# Shaping a minibinder against glycine cleavage system protein H

The starting design is a 72-residue minibinder that rests two helices, two strands and a loop against glycine cleavage system protein H from Victivallis vadensis. Every structure and effect on binding here comes from a computer model, not from measurement.

Target sequence: MKLYCKEHLWLERRGNDWLLGLTDYAIAMLGEIIWLEFSNSLDCEQGTAIVTLESSKIAWEIVSPVTAEVIEWNPRLQDDPGLLNRSPEQQGWFCRLRNVQPDPSVWMPCEAYLNYTEGL

Starting design: QSLALKLLKELIRFIRRHEDILKSDEDTFTVPVSADDDDEDAPAAPFTVSKKTFLKSLARKARRVQDAYLAQ

The predicted pose of the binder on its target:
């Protein structure tokens, strides 16, 4: 099960855990990612910074869309920021989270997200 | 064209794109970013940018120019 929010983040269920990442749409806007930094925290609180990205166009501070325990930060992405350009919705995940309760007023299925981005 | 010159041109473009951030006293900004700056119909998405994070990125870009210049 994969869910999306208006801030262009996705959540994908993996057993009892969820992967969090950045959508293809957002990467298309940002362009080439040349540097990134994780907070590397053991948990995230909704609204607190978890990832900083640098592209040719901006430096973006991503805040967590959820409050959860962080099980793992993606070591491949940490070593290779360009992975976010090549595979944003598969291999380019940020972190693996536990105890996520996606709010259905925030999180939408893929078709709803595609309709949302078409209206932009 | 040398790497240093390429990176310098990219730095100058980045500064010009965000002169409003440099001139403002605010701590955070919502910046619309478009896939194609030359197409007014191209979609754009808002991104939150803190001035502190912006200035750190600027410093990193400037350091990359300096390093490339010294290496030639």
């Amino acid at each position: 099960m994969k869910l999306y929010c208006k801030e262009h983040l996705w959540l994908e269920r993996r057993g009892n855990d969820w992967l969090l990442g950045l959508t293809d749409y957002a990467i298309a806007m940002l362009g080439e990612i040349i540097w990134l930094e994780f907070s590397n925290s053991l948990d995230c609180e909704q609204g607190t910074a978890i990832v900083t990205l640098e592209s040719s166009k901006i430096a973006w501070e991503i805040v967590s869309p959820v409050t959860a325990e962080v099980i793992e930060w993606n070591p491949r992405l940490q070593d290779d920021p360009g992975l976010l350009n090549r595979s944003p919705e598969q291999q380019g995940w940020f972190c693996r989270l536990r105890n996520v309760q996606p709010d259905p007023s925030v999180w939408m299925p893929c078709e709803a997200y595609l309709n949302y981005t078409e209206g932009l | 064209q040398s790497l240093a010159l390429k990176l310098l041109k990219e730095l100058i473009r980045f500064i010009r794109r965000h002169e409003d951030i440099l001139k403002s006293d605010e701590d955070t900004f919502t910046v619309p970013v478009s896939a194609d700056d030359d197409d007014e119909d191209a979609p754009a998405a808002p991104f939150t940018v803190s001035k502190k994070t912006f200035l750190k990125s600027l410093a990193r870009k400037a350091r990359r120019v300096q390093d490339a210049y010294l290496a030639q």

The binder sits along the target's strands and loop from Glu54 to Trp60. Its first helix meets target Lys57 through Phe14, Arg17 and His18, while its second helix gathers Ser57, Arg60, Lys61 and Arg64 around target Glu54. On the binder's strands, Val33 leans on target Lys57 and Ile58, and Phe47 lies against target Met29, Leu30, Ile58 and Trp60.

Each variant is made from the baseline, the best design so far, and compared with it. Mutations are always in the binder.

## 1. Phenylalanine 14 to alanine, arginine 60 to valine

The model says these mutations greatly weaken the interface. In the baseline, binder Phe14 rests on target Lys57, and binder Arg60 lies against target Trp35 while forming a salt bridge with Glu54. The variant cannot be placed reliably on the target. Both new side chains are probably too short for these jobs, though their effects cannot be separated.

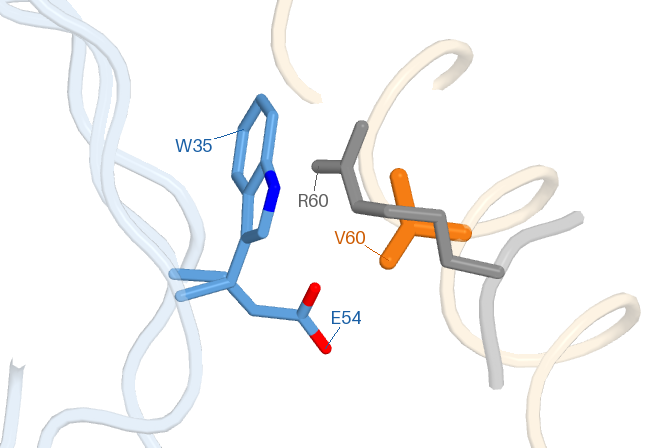
Arginine 60 to valine, with the old side chain in gray, the new one in orange, and target Trp35 and Glu54 in blue. Only one of the repeated predictions is pictured each time, with dashes for its possible hydrogen bonds; the text goes by what most predictions agree on, which may be fewer bonds.

## 2. Histidine 18 to threonine, arginine 64 to serine

This variant's engagement with the target likely fades sharply, and no dependable bound arrangement is predicted. Beforehand, binder His18 hydrogen bonds to the backbone of target Lys57, and binder Arg64 pairs with target Glu54. Threonine and serine can form hydrogen bonds, but may not reach these partners.

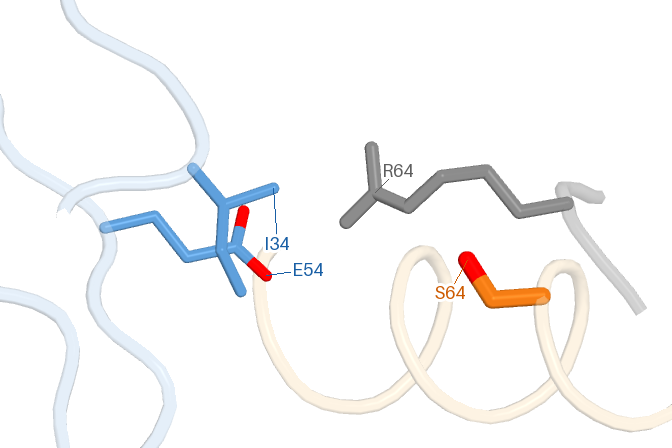
Arginine 64 to serine, beside target Ile34 and Glu54.

## 3. Phenylalanine 47 to arginine, serine 50 to alanine

The predicted effect on binding, judged against the baseline, is a large reduction. Binder Phe47 normally covers the hydrophobic patch of target Met29, Leu30, Ile58 and Trp60, whereas binder Ser50 only grazes target Glu61. Burying a charge in that patch is the likelier problem, although the variant yields no trustworthy complex to inspect.

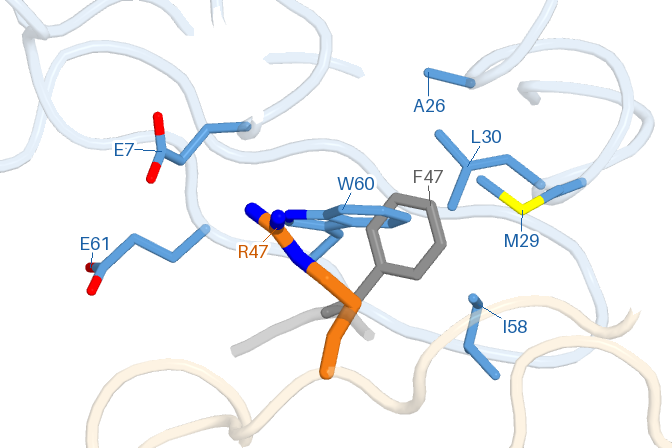
Phenylalanine 47 to arginine, among target Met29, Leu30, Ile58 and Trp60.

## 4. Arginine 16 to lysine, valine 49 to threonine

The model says this pair strengthens the interface. Binder Val49 hardly meets target Ala59, but threonine, similar in shape and carrying a hydroxyl, hydrogen bonds to its backbone. On the same binder strand, Thr48 gains a backbone-to-backbone hydrogen bond with target Glu61, and Ser50 bonds to that residue too. Binder Arg64 also settles against target Ile34.

Binder position 16 has no lasting contact either way, so closer strand pairing is a plausible explanation, though the mutations are not tested apart. Both enter the baseline.

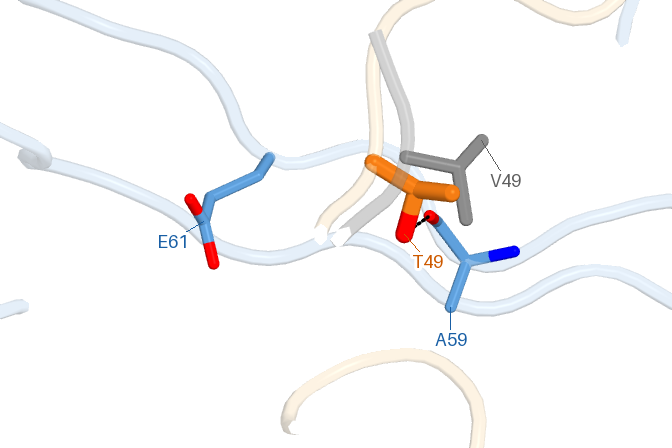
Valine 49 to threonine, beside target Ala59 and Glu61.

## 5. Serine 50 to histidine, arginine 60 to phenylalanine

Engagement with the target is expected to fade steeply. The baseline uses binder Ser50 to hydrogen bond with target Glu61, and binder Arg60 to hold target Trp35 and Glu54. Phenylalanine could lie against a tryptophan but cannot form a salt bridge. That loss may contribute, but the variant's placement is too uncertain to tell.

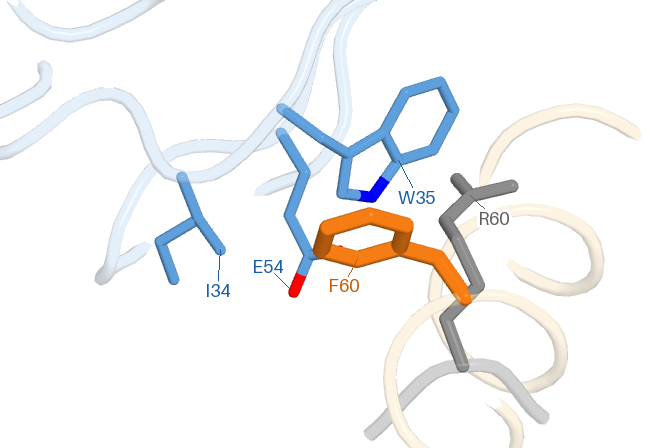
Arginine 60 to phenylalanine, near target Ile34, Trp35 and Glu54.

## 6. Threonine 48 to arginine, lysine 61 to leucine

Against the baseline, the computed effect on binding is a large reduction. Before the change, binder Thr48 pairs with the backbone of target Glu61, while binder Lys61 forms a salt bridge with target Glu54 and a hydrogen bond to the Ser55 backbone. Leucine's side chain can make neither of lysine's bonds, which may be why no convincing complex emerges.

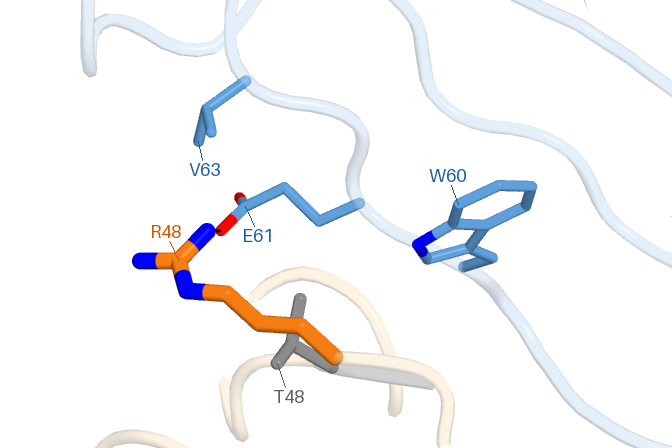
Threonine 48 to arginine, near target Trp60, Glu61 and Val63.

## 7. Aspartate 37 to glycine, serine 50 to glycine

The model says these glycines weaken the interface. Position 37, in the binder's loop, only brushes target Lys57 before and after, while binder position 50 loses its hydrogen bond to target Glu61. The missing hydroxyl may matter, as may glycine's flexibility, which makes a strand or loop harder to hold in shape.

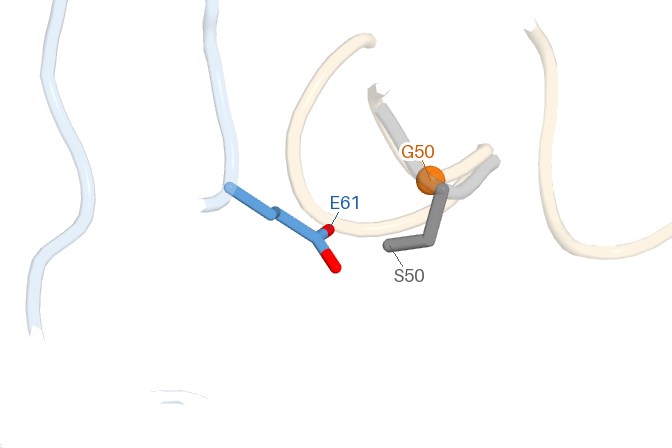
Serine 50 to glycine, beside target Glu61.

## 8. Threonine 48 to isoleucine, arginine 64 to tyrosine

This variant's predicted engagement fades sharply. Binder Ile48 keeps the backbone pairing with target Glu61 but lacks threonine's additional hydrogen bond. Binder Tyr64 gives up arginine's packing against target Ile34 and its salt bridge to Glu54, and merely skims Trp35. These losses together seem to outweigh a contact gained between binder Ala45 and target Met29.

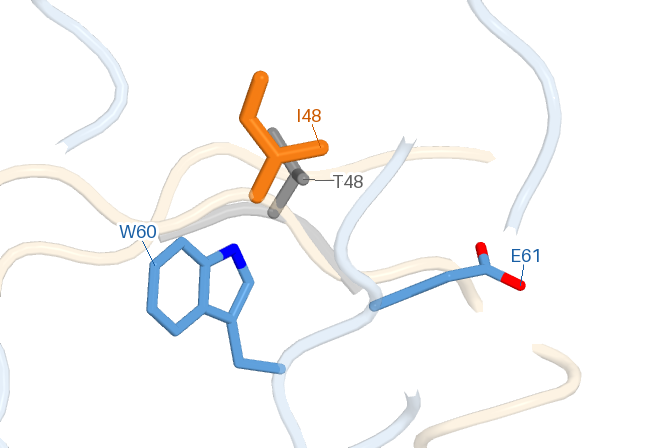
Threonine 48 to isoleucine, beside target Trp60 and Glu61.

## 9. Phenylalanine 47 to isoleucine, lysine 61 to arginine

The predicted effect on binding is roughly neutral. Binder Ile47 still meets target Leu30 and Trp60, trading Ala26 and Met29 for Ile58. Binder Arg61 keeps the bonds to target Glu54 and Ser55 and also reaches the Ser56 backbone, while some packing elsewhere is lost. Preserving hydrophobic character at one site and positive charge at the other seems sufficient, but brings no clear gain, so the baseline stays.

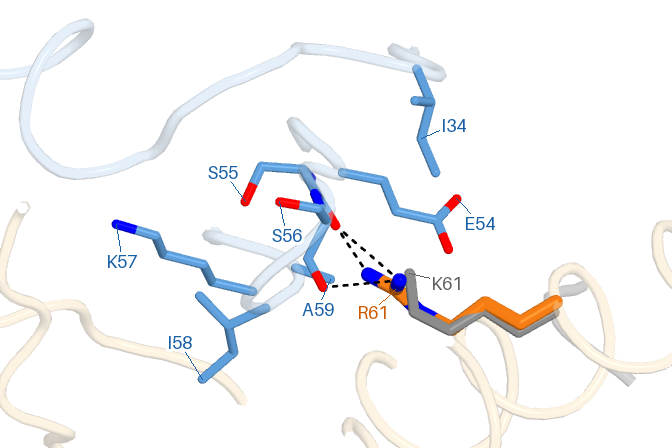
Lysine 61 to arginine, near target Glu54, Ser55 and Ser56.

## 10. Threonine 48 to lysine, phenylalanine 54 to methionine

The model says these mutations strengthen the interface. Phe54, on the binder's second helix, makes no consistent target contact, but methionine there packs against target Ile58 and Ala59. Its flexible chain may reach a surface that the rigid ring cannot. Binder Lys48 loses the hydrogen bonds to target Glu61 and only grazes it and Trp60, so methionine is the likelier source of the gain. Both mutations are carried forward.

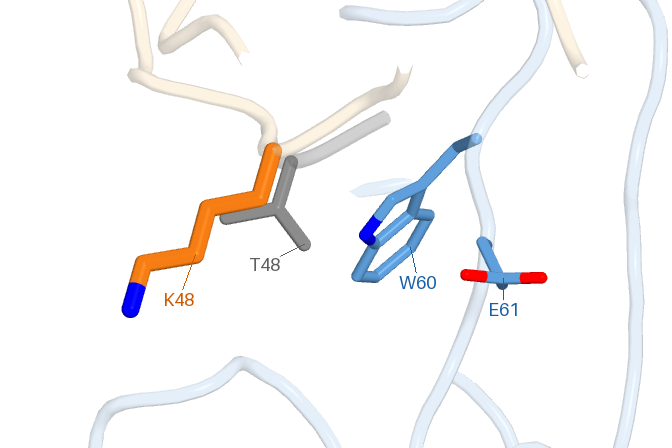
Threonine 48 to lysine, beside target Trp60 and Glu61.

## 11. Lysine 61 to glutamate, arginine 64 to lysine

Engagement with the target is predicted to fall steeply. Binder Glu61 puts a negative charge next to target Glu54, where lysine supplied a salt bridge, and loses the bond to the target's Ser55 backbone. Binder Lys64 stays positive, yet no longer pairs with target Glu54 and scarcely reaches Ile34. Turning attraction into repulsion probably explains much of the decline.

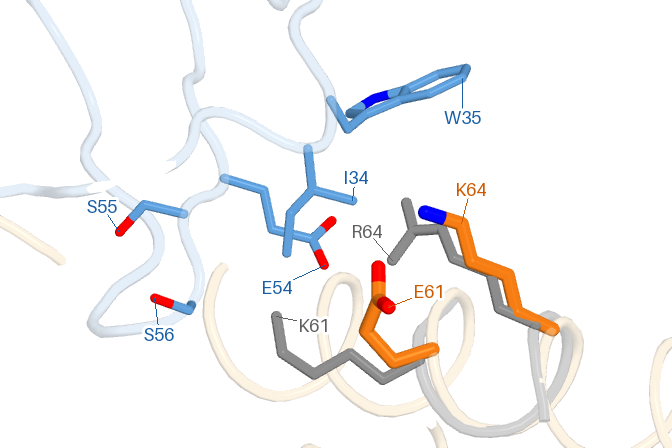
Lysine 61 to glutamate and arginine 64 to lysine, near target Ile34, Glu54 and Ser55.

## 12. Lysine 6 to arginine, serine 57 to alanine

Judged against the baseline, the computed effect on binding is an improvement. Binder Ala57 gives up serine's hydrogen bond to target Glu54 but still packs there, and binder position 6 has no stable target contact in either form. Binder Phe14 gains packing with target Ile58, and binder Lys61 shifts its packing from target Ser56 to Glu54.

Alanine favors helices more than serine does, so it may steady the helix that presents the basic side chains, though the contacts alone do not establish this. Both mutations join the baseline.

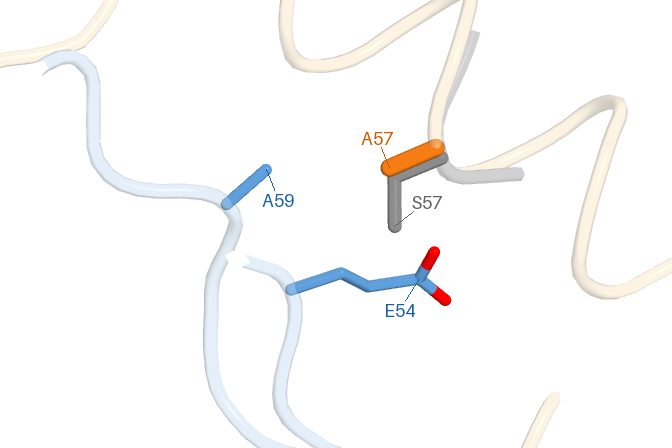
Serine 57 to alanine, beside target Glu54 and Ala59.

## 13. Alanine 35 to valine, phenylalanine 47 to tyrosine

The model says this pair weakens the interface. In the binder's loop, Val35 loses alanine's contact with target Met29 and its backbone hydrogen bond to Lys57. Binder Tyr47 meets target Ile58 and Trp60 but leaves Ala26, Met29 and Leu30, perhaps because its hydroxyl suits that nonpolar helix face poorly. Binder His18 and Val33 also lose interactions with target Lys57.

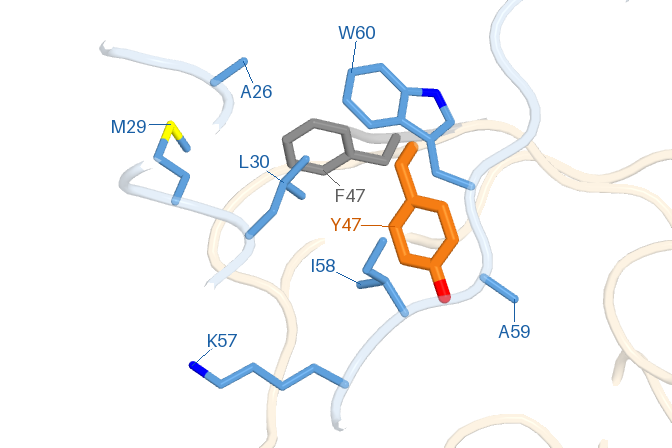
Phenylalanine 47 to tyrosine, among target Ala26, Met29, Leu30, Ile58 and Trp60.

## 14. Phenylalanine 47 to tyrosine, arginine 64 to methionine

This variant's modelled engagement fades greatly. Binder Tyr47 again leaves the target helix, lying against target Ile58, Ala59 and Trp60, and binder His18 again loses its hydrogen bond. The repetition points to tyrosine as the cause of that shift. Binder Met64 keeps neither of arginine's partners, target Ile34 and Glu54, which may deepen the loss.

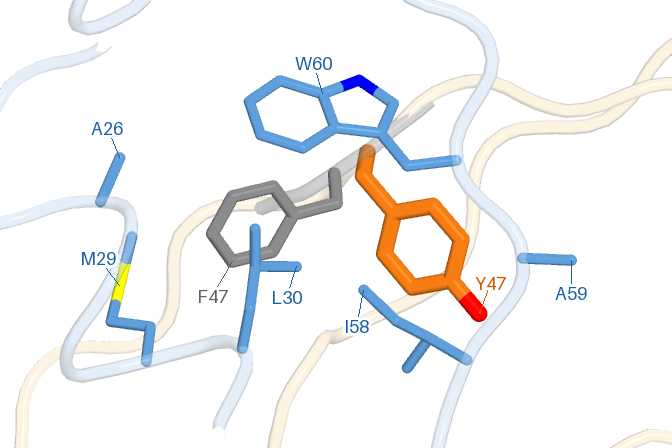
Phenylalanine 47 to tyrosine, with target Met29, Leu30, Ile58, Ala59 and Trp60.

## 15. Threonine 53 to leucine, arginine 60 to tyrosine

The predicted effect on binding is a large reduction. Binder Leu53 extends threonine's contact with target Ala59 to Trp60 and Glu61, and binder Tyr60 touches target Ile34 as well as Trp35. However, the salt bridges from binder positions 60 and 64 to target Glu54 disappear. Broader packing apparently cannot replace charge pairing here.

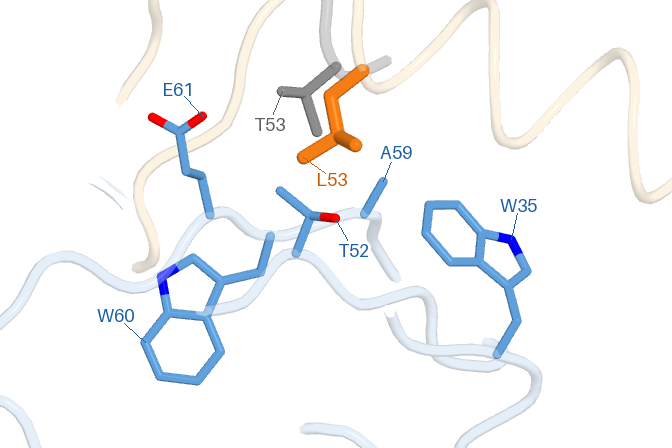
Threonine 53 to leucine, near target Ala59, Trp60 and Glu61.

## 16. Arginine 17 to leucine, threonine 49 to valine

The model says these mutations leave the interface about as strong as before, and the baseline stands. Binder Leu17 loses arginine's hydrogen bonds to the backbone of target Ser56 and Lys57, and binder Val49 loses the bond to target Ala59. Binder Phe47 gains contact with target Ile58, but the contacts do not really explain the tolerance. Whatever threonine contributes in variant 4, its bond appears dispensable in this setting.

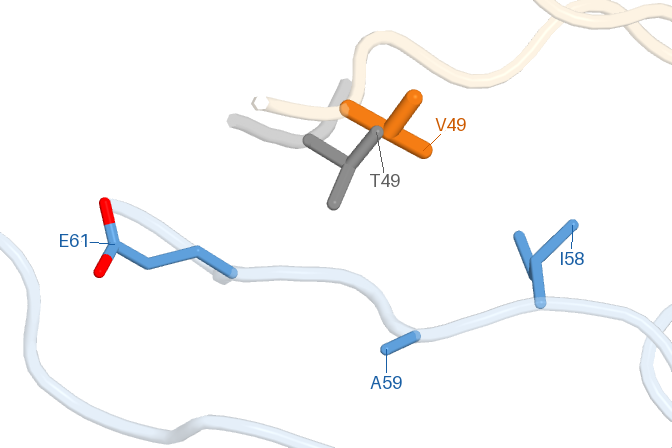
Threonine 49 to valine, beside target Ile58, Ala59 and Glu61.

## 17. Aspartate 37 to tyrosine, methionine 54 to isoleucine

Engagement with the target is expected to fade. Binder Asp37 rests against target Lys57 in this baseline, and tyrosine loses that contact. Binder Ile54 keeps target Ala59 but not Ile58, consistent with a shorter, branched chain lacking methionine's reach. Binder Phe47 also slips off target Met29, and either mutation could be responsible.

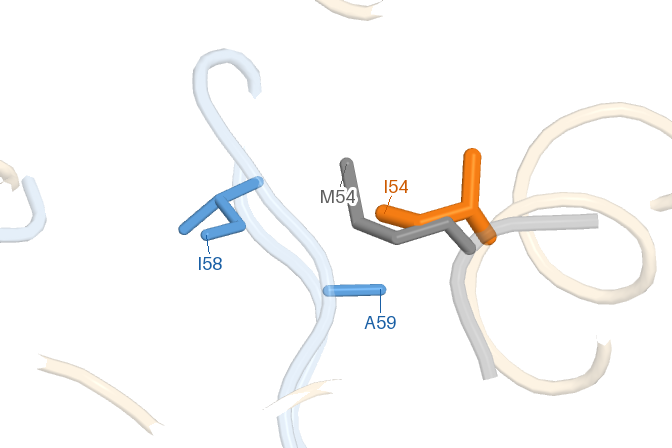
Methionine 54 to isoleucine, beside target Ile58 and Ala59.

## 18. Valine 33 to isoleucine, arginine 64 to methionine

The computed effect on binding is about neutral, and neither mutation is kept. Binder Ile33 covers target Lys57 and Ile58 as valine does. Binder Met64 retains packing with target Ile34, although both it and binder Lys61 now lack a salt bridge to target Glu54.

Binder Arg60 keeps its bridge and gains packing with that glutamate, while binder His18 and Pro43 pick up target Ile58 and Met29, respectively. These gains may compensate, so a charge at binder position 64 is not always needed.

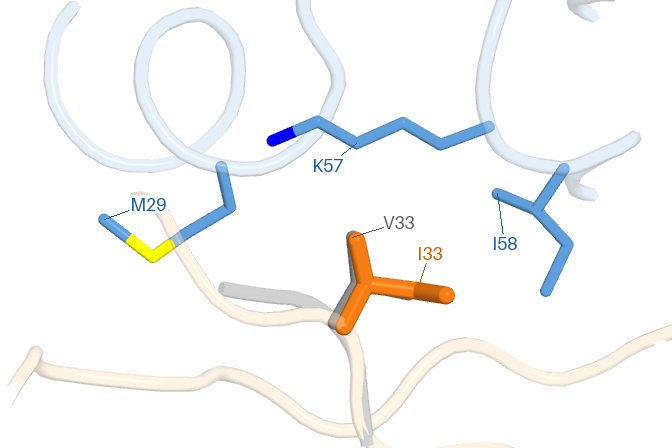
Valine 33 to isoleucine, near target Met29, Lys57 and Ile58.

## 19. Valine 33 to alanine, aspartate 37 to glutamate

The model says this pair greatly weakens the interface. Binder Ala33 touches target Met29 instead of Lys57 and Ile58, and binder Glu37 loses aspartate's contact with target Lys57. The backbone hydrogen bonds from binder Ser34 and Ala35 to that lysine vanish too. A larger hydrophobic side chain at position 33 may help seat the binder's loop, though the glutamate could also disturb it.

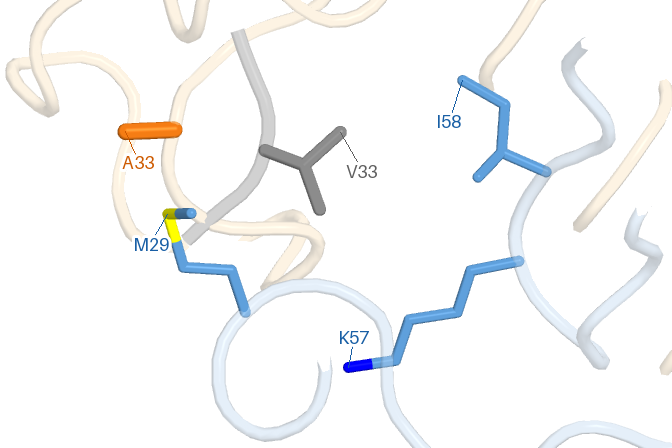
Valine 33 to alanine, near target Met29, Lys57 and Ile58.

## The resulting design

The best design overall is variant 12, which is predicted to bind far better than the start and has a confidently modelled interface. It carries lysine 6 to arginine, arginine 16 to lysine, threonine 48 to lysine, valine 49 to threonine, phenylalanine 54 to methionine and serine 57 to alanine.

Final sequence: QSLALRLLKELIRFIKRHEDILKSDEDTFTVPVSADDDDEDAPAAPFKTSKKTMLKALARKARRVQDAYLAQ

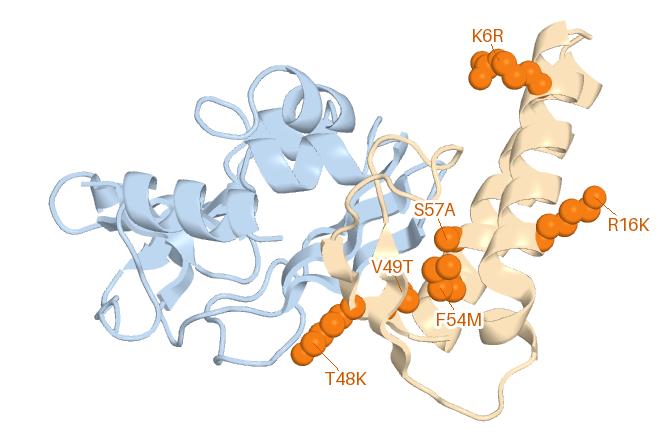
The whole final complex, with the target in pale blue, the binder in pale orange and the side chains that differ from the start as orange spheres.

## What this target wants from a binder

Because the mutations come in pairs, preferences at single positions are inferences. Around target Glu54, the predictions favor long, positive side chains at binder positions 60, 61 and 64. Every variant that replaces Arg60 fares far worse, while position 61 accepts lysine or arginine. Methionine at 64 is tolerated in the variant where it still packs against target Ile34. Nearby, binder position 57 does well with alanine.

The predictions also favor hydrophobic cover for the target's helix face and neighboring strand. That means phenylalanine or isoleucine at binder position 47 against target Leu30 and Trp60, methionine at 54 against target Ile58 and Ala59, and valine or isoleucine at 33 against target Lys57 and Ile58. The best design keeps binder Phe14, His18 and the loop backbone around target Lys57. It also bonds binder Thr49 to the target's Ala59 backbone, though that bond seems optional.

The predictions disfavor a negative charge facing target Glu54, exchanging binder Arg60 for an aromatic ring, and arginine or tyrosine at binder position 47. They also argue against the paired glycines at binder positions 37 and 50, and against changes that draw the binder's loop away from target Lys57.